# Side-chain changes in a nanobody against a DUF6922 domain-containing protein

A glutamate on a helix of the target, a DUF6922 domain-containing protein, marked the site studied here, with a stretch of hydrophobic side chains on one side and a lysine on the other. All structures and binding outcomes below were computed, and none should be taken as an experimental measurement.

Target sequence: MQQKKIPQKLQSVLWSSGVRKLNSERDKNYIIHQILSYGGLDEILWLFEKYGASQIIKTFTTTAFKDYRKARFYFVKNILLNLEDRDMSELLYVKNIPRDIRP

Starting nanobody (VHH) sequence: EVQLLESGGGEVQPGGSLRLSCAASGFPFGDYTMHWYRQAPGKQREWVSVIFLSSTTFYASSVKGRFTISRDNAKNTLYLQMSSLRAEDTAVYYCAKRDVDDDDLGYSMYWGQGTLVTVKP

Folding the sequences together gives this model.
Amino acid sequence: MQQKKIPQKLQSVLWSSGVRKLNSERDKNYIIHQILSYGGLDEILWLFEKYGASQIIKTFTTTAFKDYRKARFYFVKNILLNLEDRDMSELLYVKNIPRDIRP
Amino acid sequence: EVQLLESGGGEVQPGGSLRLSCAASGFPFGDYTMHWYRQAPGKQREWVSVIFLSSTTFYASSVKGRFTISRDNAKNTLYLQMSSLRAEDTAVYYCAKRDVDDDDLGYSMYWGQGTLVTVKP
Repeated sequence: MQQKKIPQKLQSVLWSSGVRKLNSERDKNYIIHQILSYGGLDEILWLFEKYGASQIIKTFTTTAFKDYRKARFYFVKNILLNLEDRDMSELLYVKNIPRDIRP
Repeated sequence: EVQLLESGGGEVQPGGSLRLSCAASGFPFGDYTMHWYRQAPGKQREWVSVIFLSSTTFYASSVKGRFTISRDNAKNTLYLQMSSLRAEDTAVYYCAKRDVDDDDLGYSMYWGQGTLVTVKP
């Protein structure tokens, strides 16, 4: 029970769908990118333990997801995934901040 | 079958050093995060450190700056270099791998048998 329960905090990172509706294979690109972009250490650990580094790197490098903050993208690329030498276009990953932000 | 075998524990004086090893088999070791945990007498098992891939590491605040986790993926071996040891580091140290089920965000732990580290006055 305790070790096999889904941490409730994954729902707060995986906000586009209820976690009970997600399928780890069908939705893996969403799950991987969402946790890489927004997850804390516990969620990132789960991600690597679920998929392994080879699948995470494959998704990150072959299926771009334009929702990263710039600093987070480089943390993921260079620190978590050790892809410092890989030429990747930040324009495909880093979301633009609107120039005119109004409440 | 996942197997984890710790070694390198022993008795040391305060300020001393030890290097723990963990031989791993039964899974693609280089693809997964690896952990060290410890359990002091009468206490719950606590997380010590984690290593991603080959270089990215995180530590519990109580050991940061004194312990270094590392791995040799060619030898399927995890290490913990412990330095500046203190009495409160006395514990059984466990190598650990987490494993999660498909569609289940919980996880199981695979543990080794542990190796005892005793820091004496």

Numbering ran sequentially along each chain and followed no antibody scheme. In the starting model, the glutamate, target Glu49, was contacted by binder Tyr32, Thr33 and His35 of CDR1 and by Arg98 and Val100 of CDR3. CDR2 lay against target Leu41, Ile44, Leu45 and Phe48. Each variant was made from and compared with the reference, meaning the best design up to that point.

## R98S

Introducing R98S gave a decline in predicted binding, and the starting design remained the reference. Binder Arg98 in CDR3 had rested against target Glu49 and formed a salt bridge with it. Serine lacks both the charge and the reach for that pairing, but the variant could not be placed reliably on the target, so its contacts were unknown.

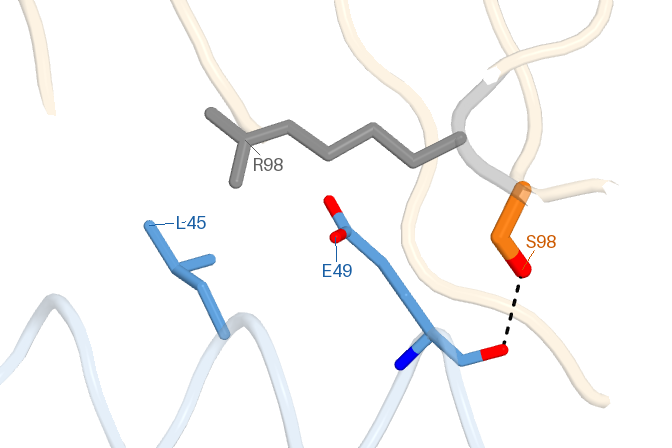
R98S beside target Leu45 and Glu49, with the old side chain in gray, the new one in orange and target residues in blue. Each close-up shows one of several predicted models, with close polar atoms joined by dashes; the text goes by what most predictions agree on, which may be fewer bonds.

## T56L

In this binder, T56L greatly boosted predicted binding, and the variant became the reference. Binder Thr56 in CDR2 had touched target Ile79 and hydrogen-bonded to its backbone. Leucine gave up that bond but packed against both Ile79 and Phe75. The wider nonpolar contact probably outweighed a hydrogen bond that water could also supply.

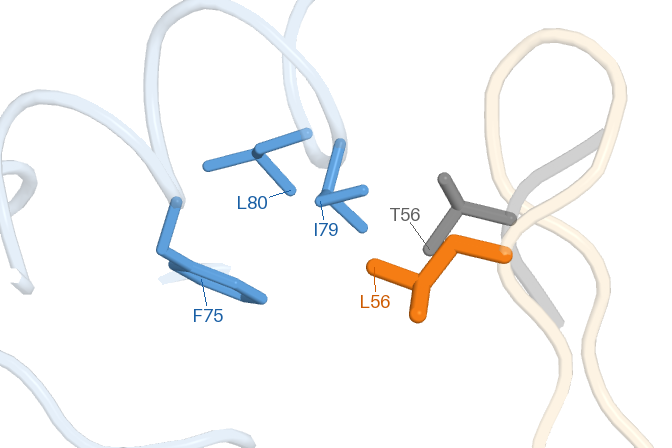
T56L with target Phe75, Ile79 and Leu80.

## F52W

Given F52W, the model expected sharply diminished binding, and the change was dropped. In the reference, binder Phe52 in CDR2 sat among target Leu41, Ile44, Leu45, Phe48 and Leu80. Tryptophan kept Ile44, Leu45 and Phe48 but lost Leu41 and Leu80. Its larger ring system apparently fitted this hydrophobic patch less well.

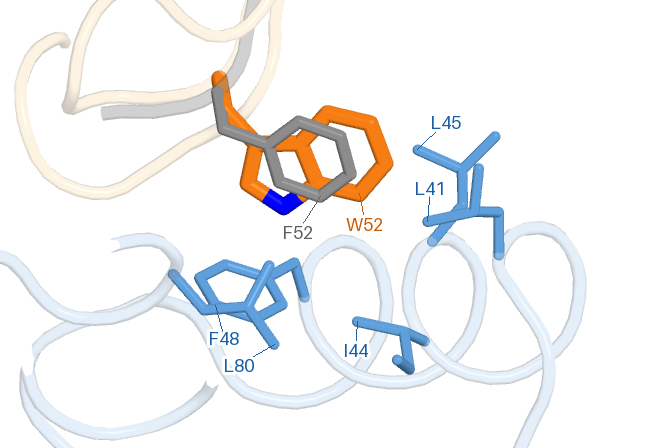
F52W among target Leu41, Ile44, Leu45, Phe48 and Leu80.

## T33A

For the T33A variant, the computed affinity declined steeply, so threonine was retained. Binder Thr33 in CDR1 had packed against target Leu45 and Phe48, whereas alanine only grazed Leu45. The branched threonine side chain probably filled space that a lone methyl group could not, on the same surface that binder Phe52 occupied.

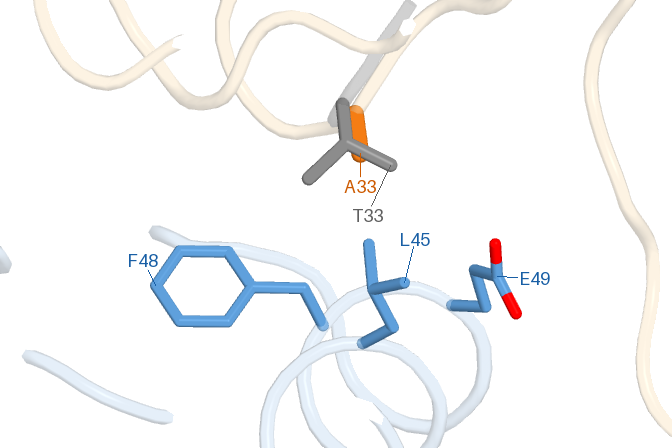
T33A near target Leu45, Phe48 and Glu49.

## F52Y

Introduced into this binder, F52Y was a setback for predicted binding and was not kept. Tyrosine hydrogen-bonded to the backbone of target Leu41 and still lay against Ile44 and Leu45, but it lost the packing that phenylalanine had made with Leu41, Phe48 and Leu80. Together with F52W, this suggested a patch with little room for additions to the phenyl ring, even a hydroxyl that found a partner.

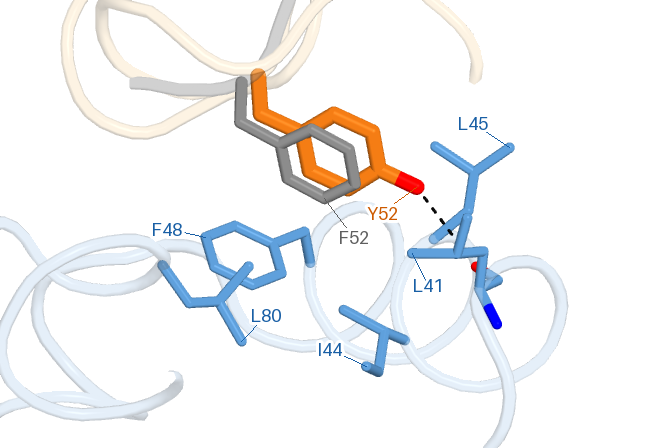
F52Y among target Leu41, Ile44, Leu45, Phe48 and Leu80.

## D99S

Modelled engagement of the target by the D99S variant intensified, and the reference became T56L+D99S. Binder Asp99 in CDR3 had only brushed target Glu49, and serine made no consistent contact with the target, so direct contacts did not explain the gain. Removing a negative charge near the glutamate may have relieved repulsion.

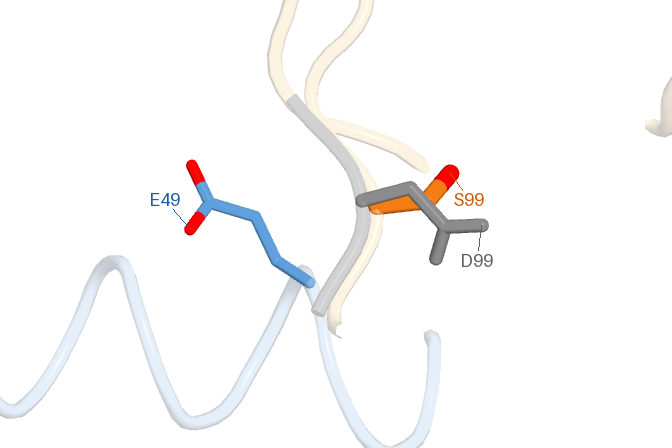
D99S with target Glu49.

## R98W

Introducing R98W led to a decline in computed binding, and arginine stayed. Tryptophan still lay against target Glu49 but could not reproduce the salt bridge of binder Arg98. As with serine, the missing positive charge was a likely cause, and a large contact surface did not appear to make up for it.

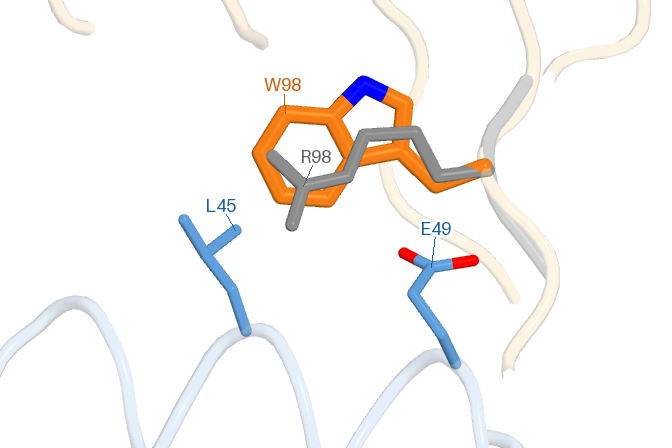
R98W beside target Leu45 and Glu49.

## V100Y

In this binder, V100Y did not appreciably alter predicted binding, and the reference stood. Binder Val100 in CDR3 had contacted target Trp46, Glu49 and Lys50. Tyrosine kept these, reached Pro7 and formed a backbone-to-backbone hydrogen bond with Glu49. Binder Asp102 also gained contact with target Lys4 and a hydrogen bond to Ser24. The position accommodated a large ring, but the added contacts brought no clear benefit.

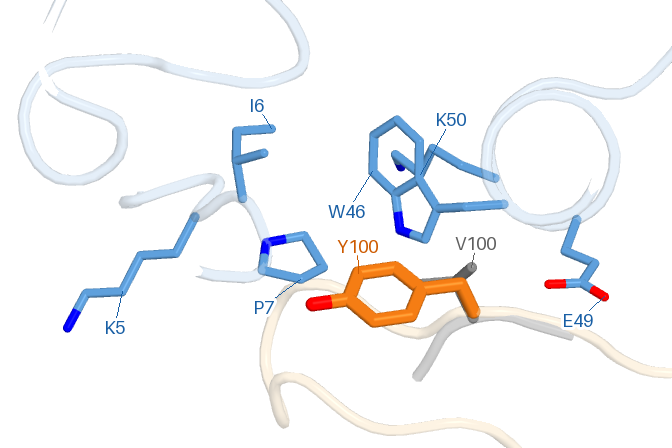
V100Y with target Pro7, Trp46, Glu49 and Lys50.

## Y107F

Given Y107F, the model expected essentially unaltered binding, and the change was not carried forward. Binder Tyr107 in CDR3 had leaned on target Glu49 and hydrogen-bonded to it. Without the hydroxyl, phenylalanine made only glancing contact with Lys9 and Glu49. This hydrogen bond therefore seemed to matter less than the salt bridge to the same glutamate.

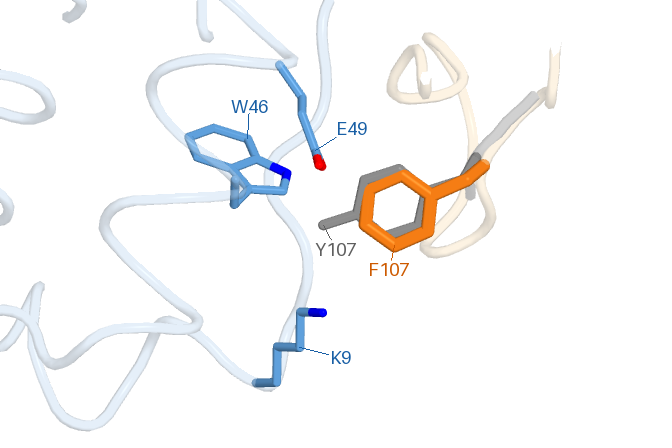
Y107F near target Lys9, Trp46 and Glu49.

## S54G

For the S54G variant, the predicted affinity held roughly steady, and serine was retained. Binder Ser54 in CDR2 had only skimmed target Asn82, and glycine did the same. In this reference, the side chain appeared to contribute little to the interface.

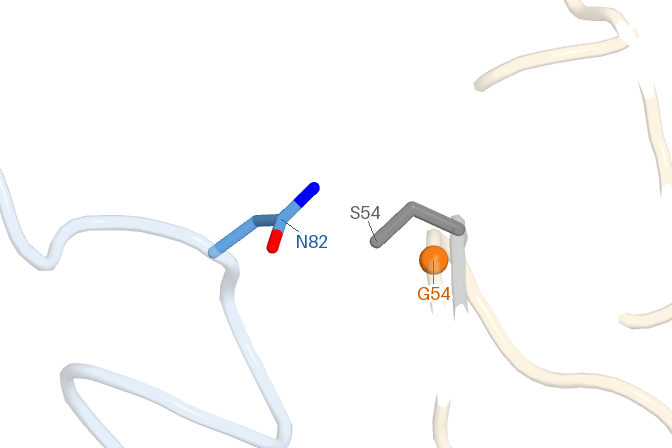
S54G with target Asn82.

## V50T

Introduced into this binder, V50T was a setback for modelled binding and was discarded. Both valine and threonine at this CDR2 position made marginal contact with target Leu45, but in the variant binder Leu56 lost its packing against target Ile79. Threonine resembles valine in shape, with a hydroxyl in place of a methyl, so its polarity may have disturbed the seating of CDR2 indirectly.

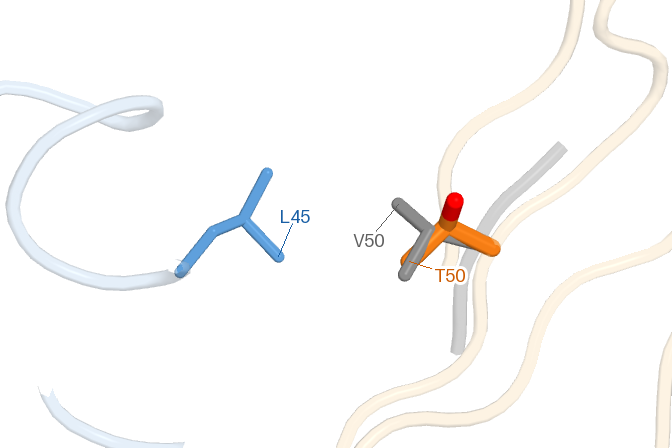
V50T with target Leu45.

## R98Y

Predicted engagement of the target by the R98Y variant waned markedly, leaving the reference unchanged. Tyrosine stayed against target Glu49 without forming a salt bridge, and a hydrogen bond gained between binder Thr33 and Glu49 did not compensate. Loss of charge again fitted the outcome, although the contacts did not show why the penalty was larger than with tryptophan.

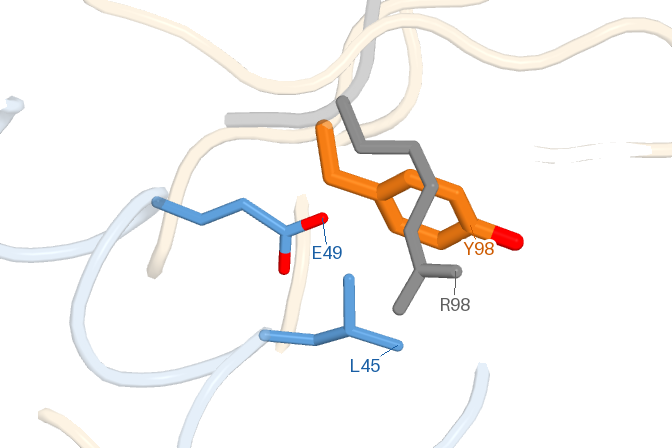
R98Y beside target Leu45 and Glu49.

## R98M

Introducing R98M produced a decline in predicted binding, and the change was rejected. Methionine, long and flexible like arginine but uncharged, replaced the salt bridge with packing against target Leu45 and Glu49. The binder shifted on the target, its Thr33 gaining hydrogen bonds to Glu49 and its Lys97 forming a salt bridge there. Even a substitute ion pair thus failed to restore modelled binding, which suggested that the placement of the charge mattered.

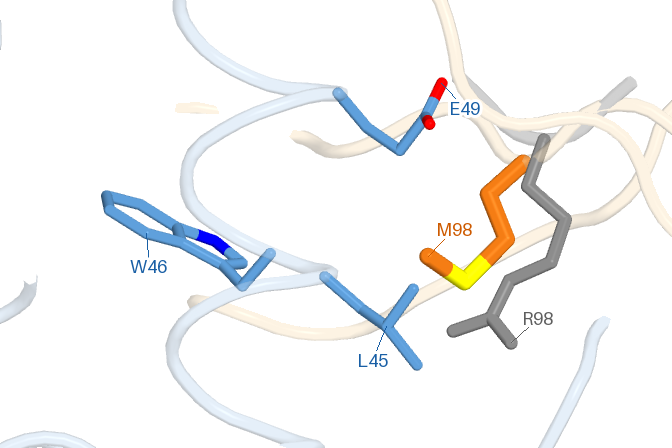
R98M with target Leu45, Trp46 and Glu49.

## D103I

In this binder, D103I left computed binding about the same and was not adopted. Binder Asp103 in CDR3 had made no lasting contact with the target. Isoleucine reached target Val19, Leu22, Ser24, Ile31 and Trp46, while the backbone of binder Asp101 gained a hydrogen bond to target Lys50. These contacts did not explain the neutral outcome, though a cost of rearranging the loop may have offset them.

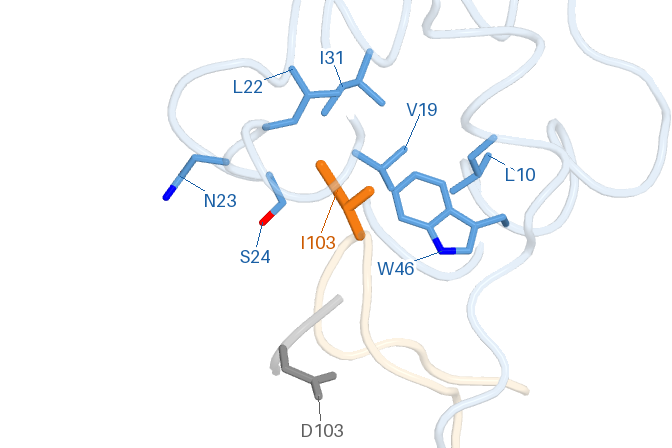
D103I, with the old binder laid onto the new pose, near target Val19, Leu22, Ser24, Ile31 and Trp46.

## L53P

Given L53P, the model expected improved binding, and the change joined T56L+D99S in the reference. Binder Leu53 in CDR2 had packed against target Phe48, Ala53 and Leu81. Proline kept Phe48 and Ala53, and the neighboring binder Ser54 gained hydrogen bonds to the backbone of target Ile79 and Leu80, although binder Leu56 lost contact with Ile79. Because proline restricts the backbone, it may have held CDR2 in a shape that favored the new bonds.

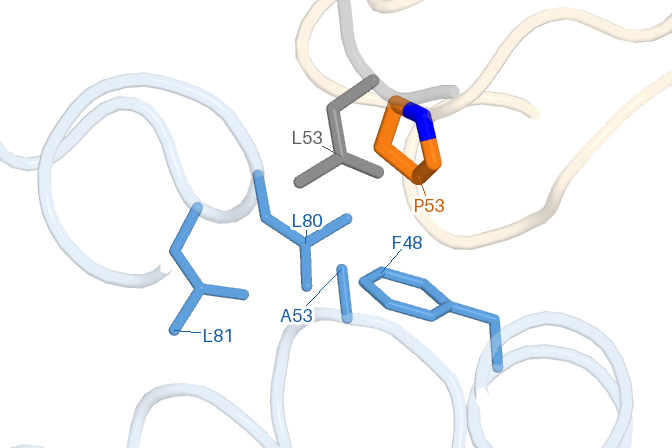
L53P with target Phe48, Ala53, Leu80 and Leu81.

## V100P

For the V100P variant, the computed affinity held about steady, and valine remained. Proline at this CDR3 position made the same contacts with target Trp46, Glu49 and Lys50. Hydrogen bonds appeared between binder Thr33 and target Glu49, and between the backbone of binder Asp101 and Asp102 and target Gln3, without a net gain. Valine, tyrosine and proline all covered the same surface, which may explain their similar outcomes.

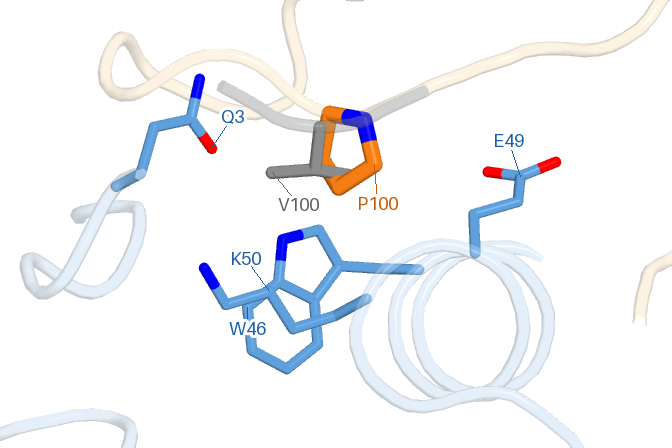
V100P with target Gln3, Trp46, Glu49 and Lys50.

## D102G

Predicted engagement of the target by the D102G variant persisted largely unchanged, and the reference was kept. Binder Asp102 in CDR3 had touched target Lys4 and formed a salt bridge with Lys50, whereas glycine merely brushed Gln2. Ion pairs exposed to water often contribute little, and this may have been such a case.

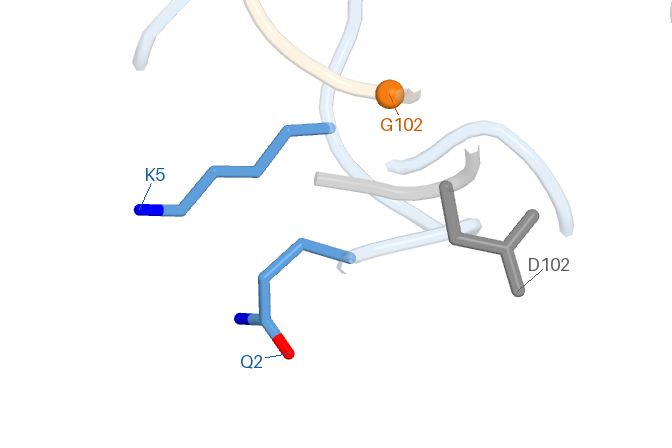
D102G, with the old binder laid onto the new pose, near target Gln2 and Lys5.

## L53P+T56L+D99S

The best design overall carried L53P+T56L+D99S. Its predicted binding was far better than that of the starting nanobody, and its interface was modelled with confidence.

Final sequence: EVQLLESGGGEVQPGGSLRLSCAASGFPFGDYTMHWYRQAPGKQREWVSVIFPSSLTFYASSVKGRFTISRDNAKNTLYLQMSSLRAEDTAVYYCAKRSVDDDDLGYSMYWGQGTLVTVKP

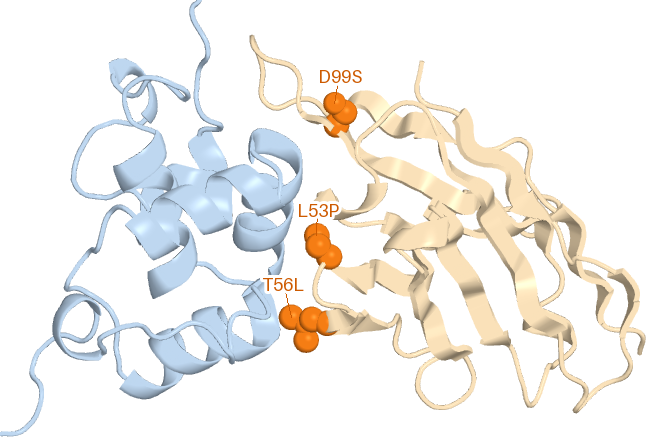
The whole final complex, with the target in pale blue, the binder in pale orange and the side chains of L53P+T56L+D99S as orange spheres.

## What the predictions favored

On the hydrophobic surface around target Leu41, Ile44, Leu45 and Phe48, the predictions favored a close fit, supplied by binder Phe52 and Thr33. Nearby, they preferred a nonpolar leucine at binder position 56, reaching target Phe75, and proline at position 53, with which binder Ser54 bonded to the target backbone. Changes to avoid were a larger or hydroxyl-bearing ring at position 52, truncation at position 33 and a polar replacement for Val50.

At target Glu49, the predictions favored a positively charged arginine at binder position 98, where every uncharged replacement tested did worse, and a neutral serine over an acidic aspartate at position 99. Binder Asp31, Tyr32 and Phe58 also lay in the final interface, but their importance was not tested.

Binder positions 100, 102, 103 and 107 tolerated the changes tried, whether contacts were gained or lost. The predictions thus favored a binder that fitted the hydrophobic patch snugly and met Glu49 with a well-placed positive charge, with no acidic side chain next to it.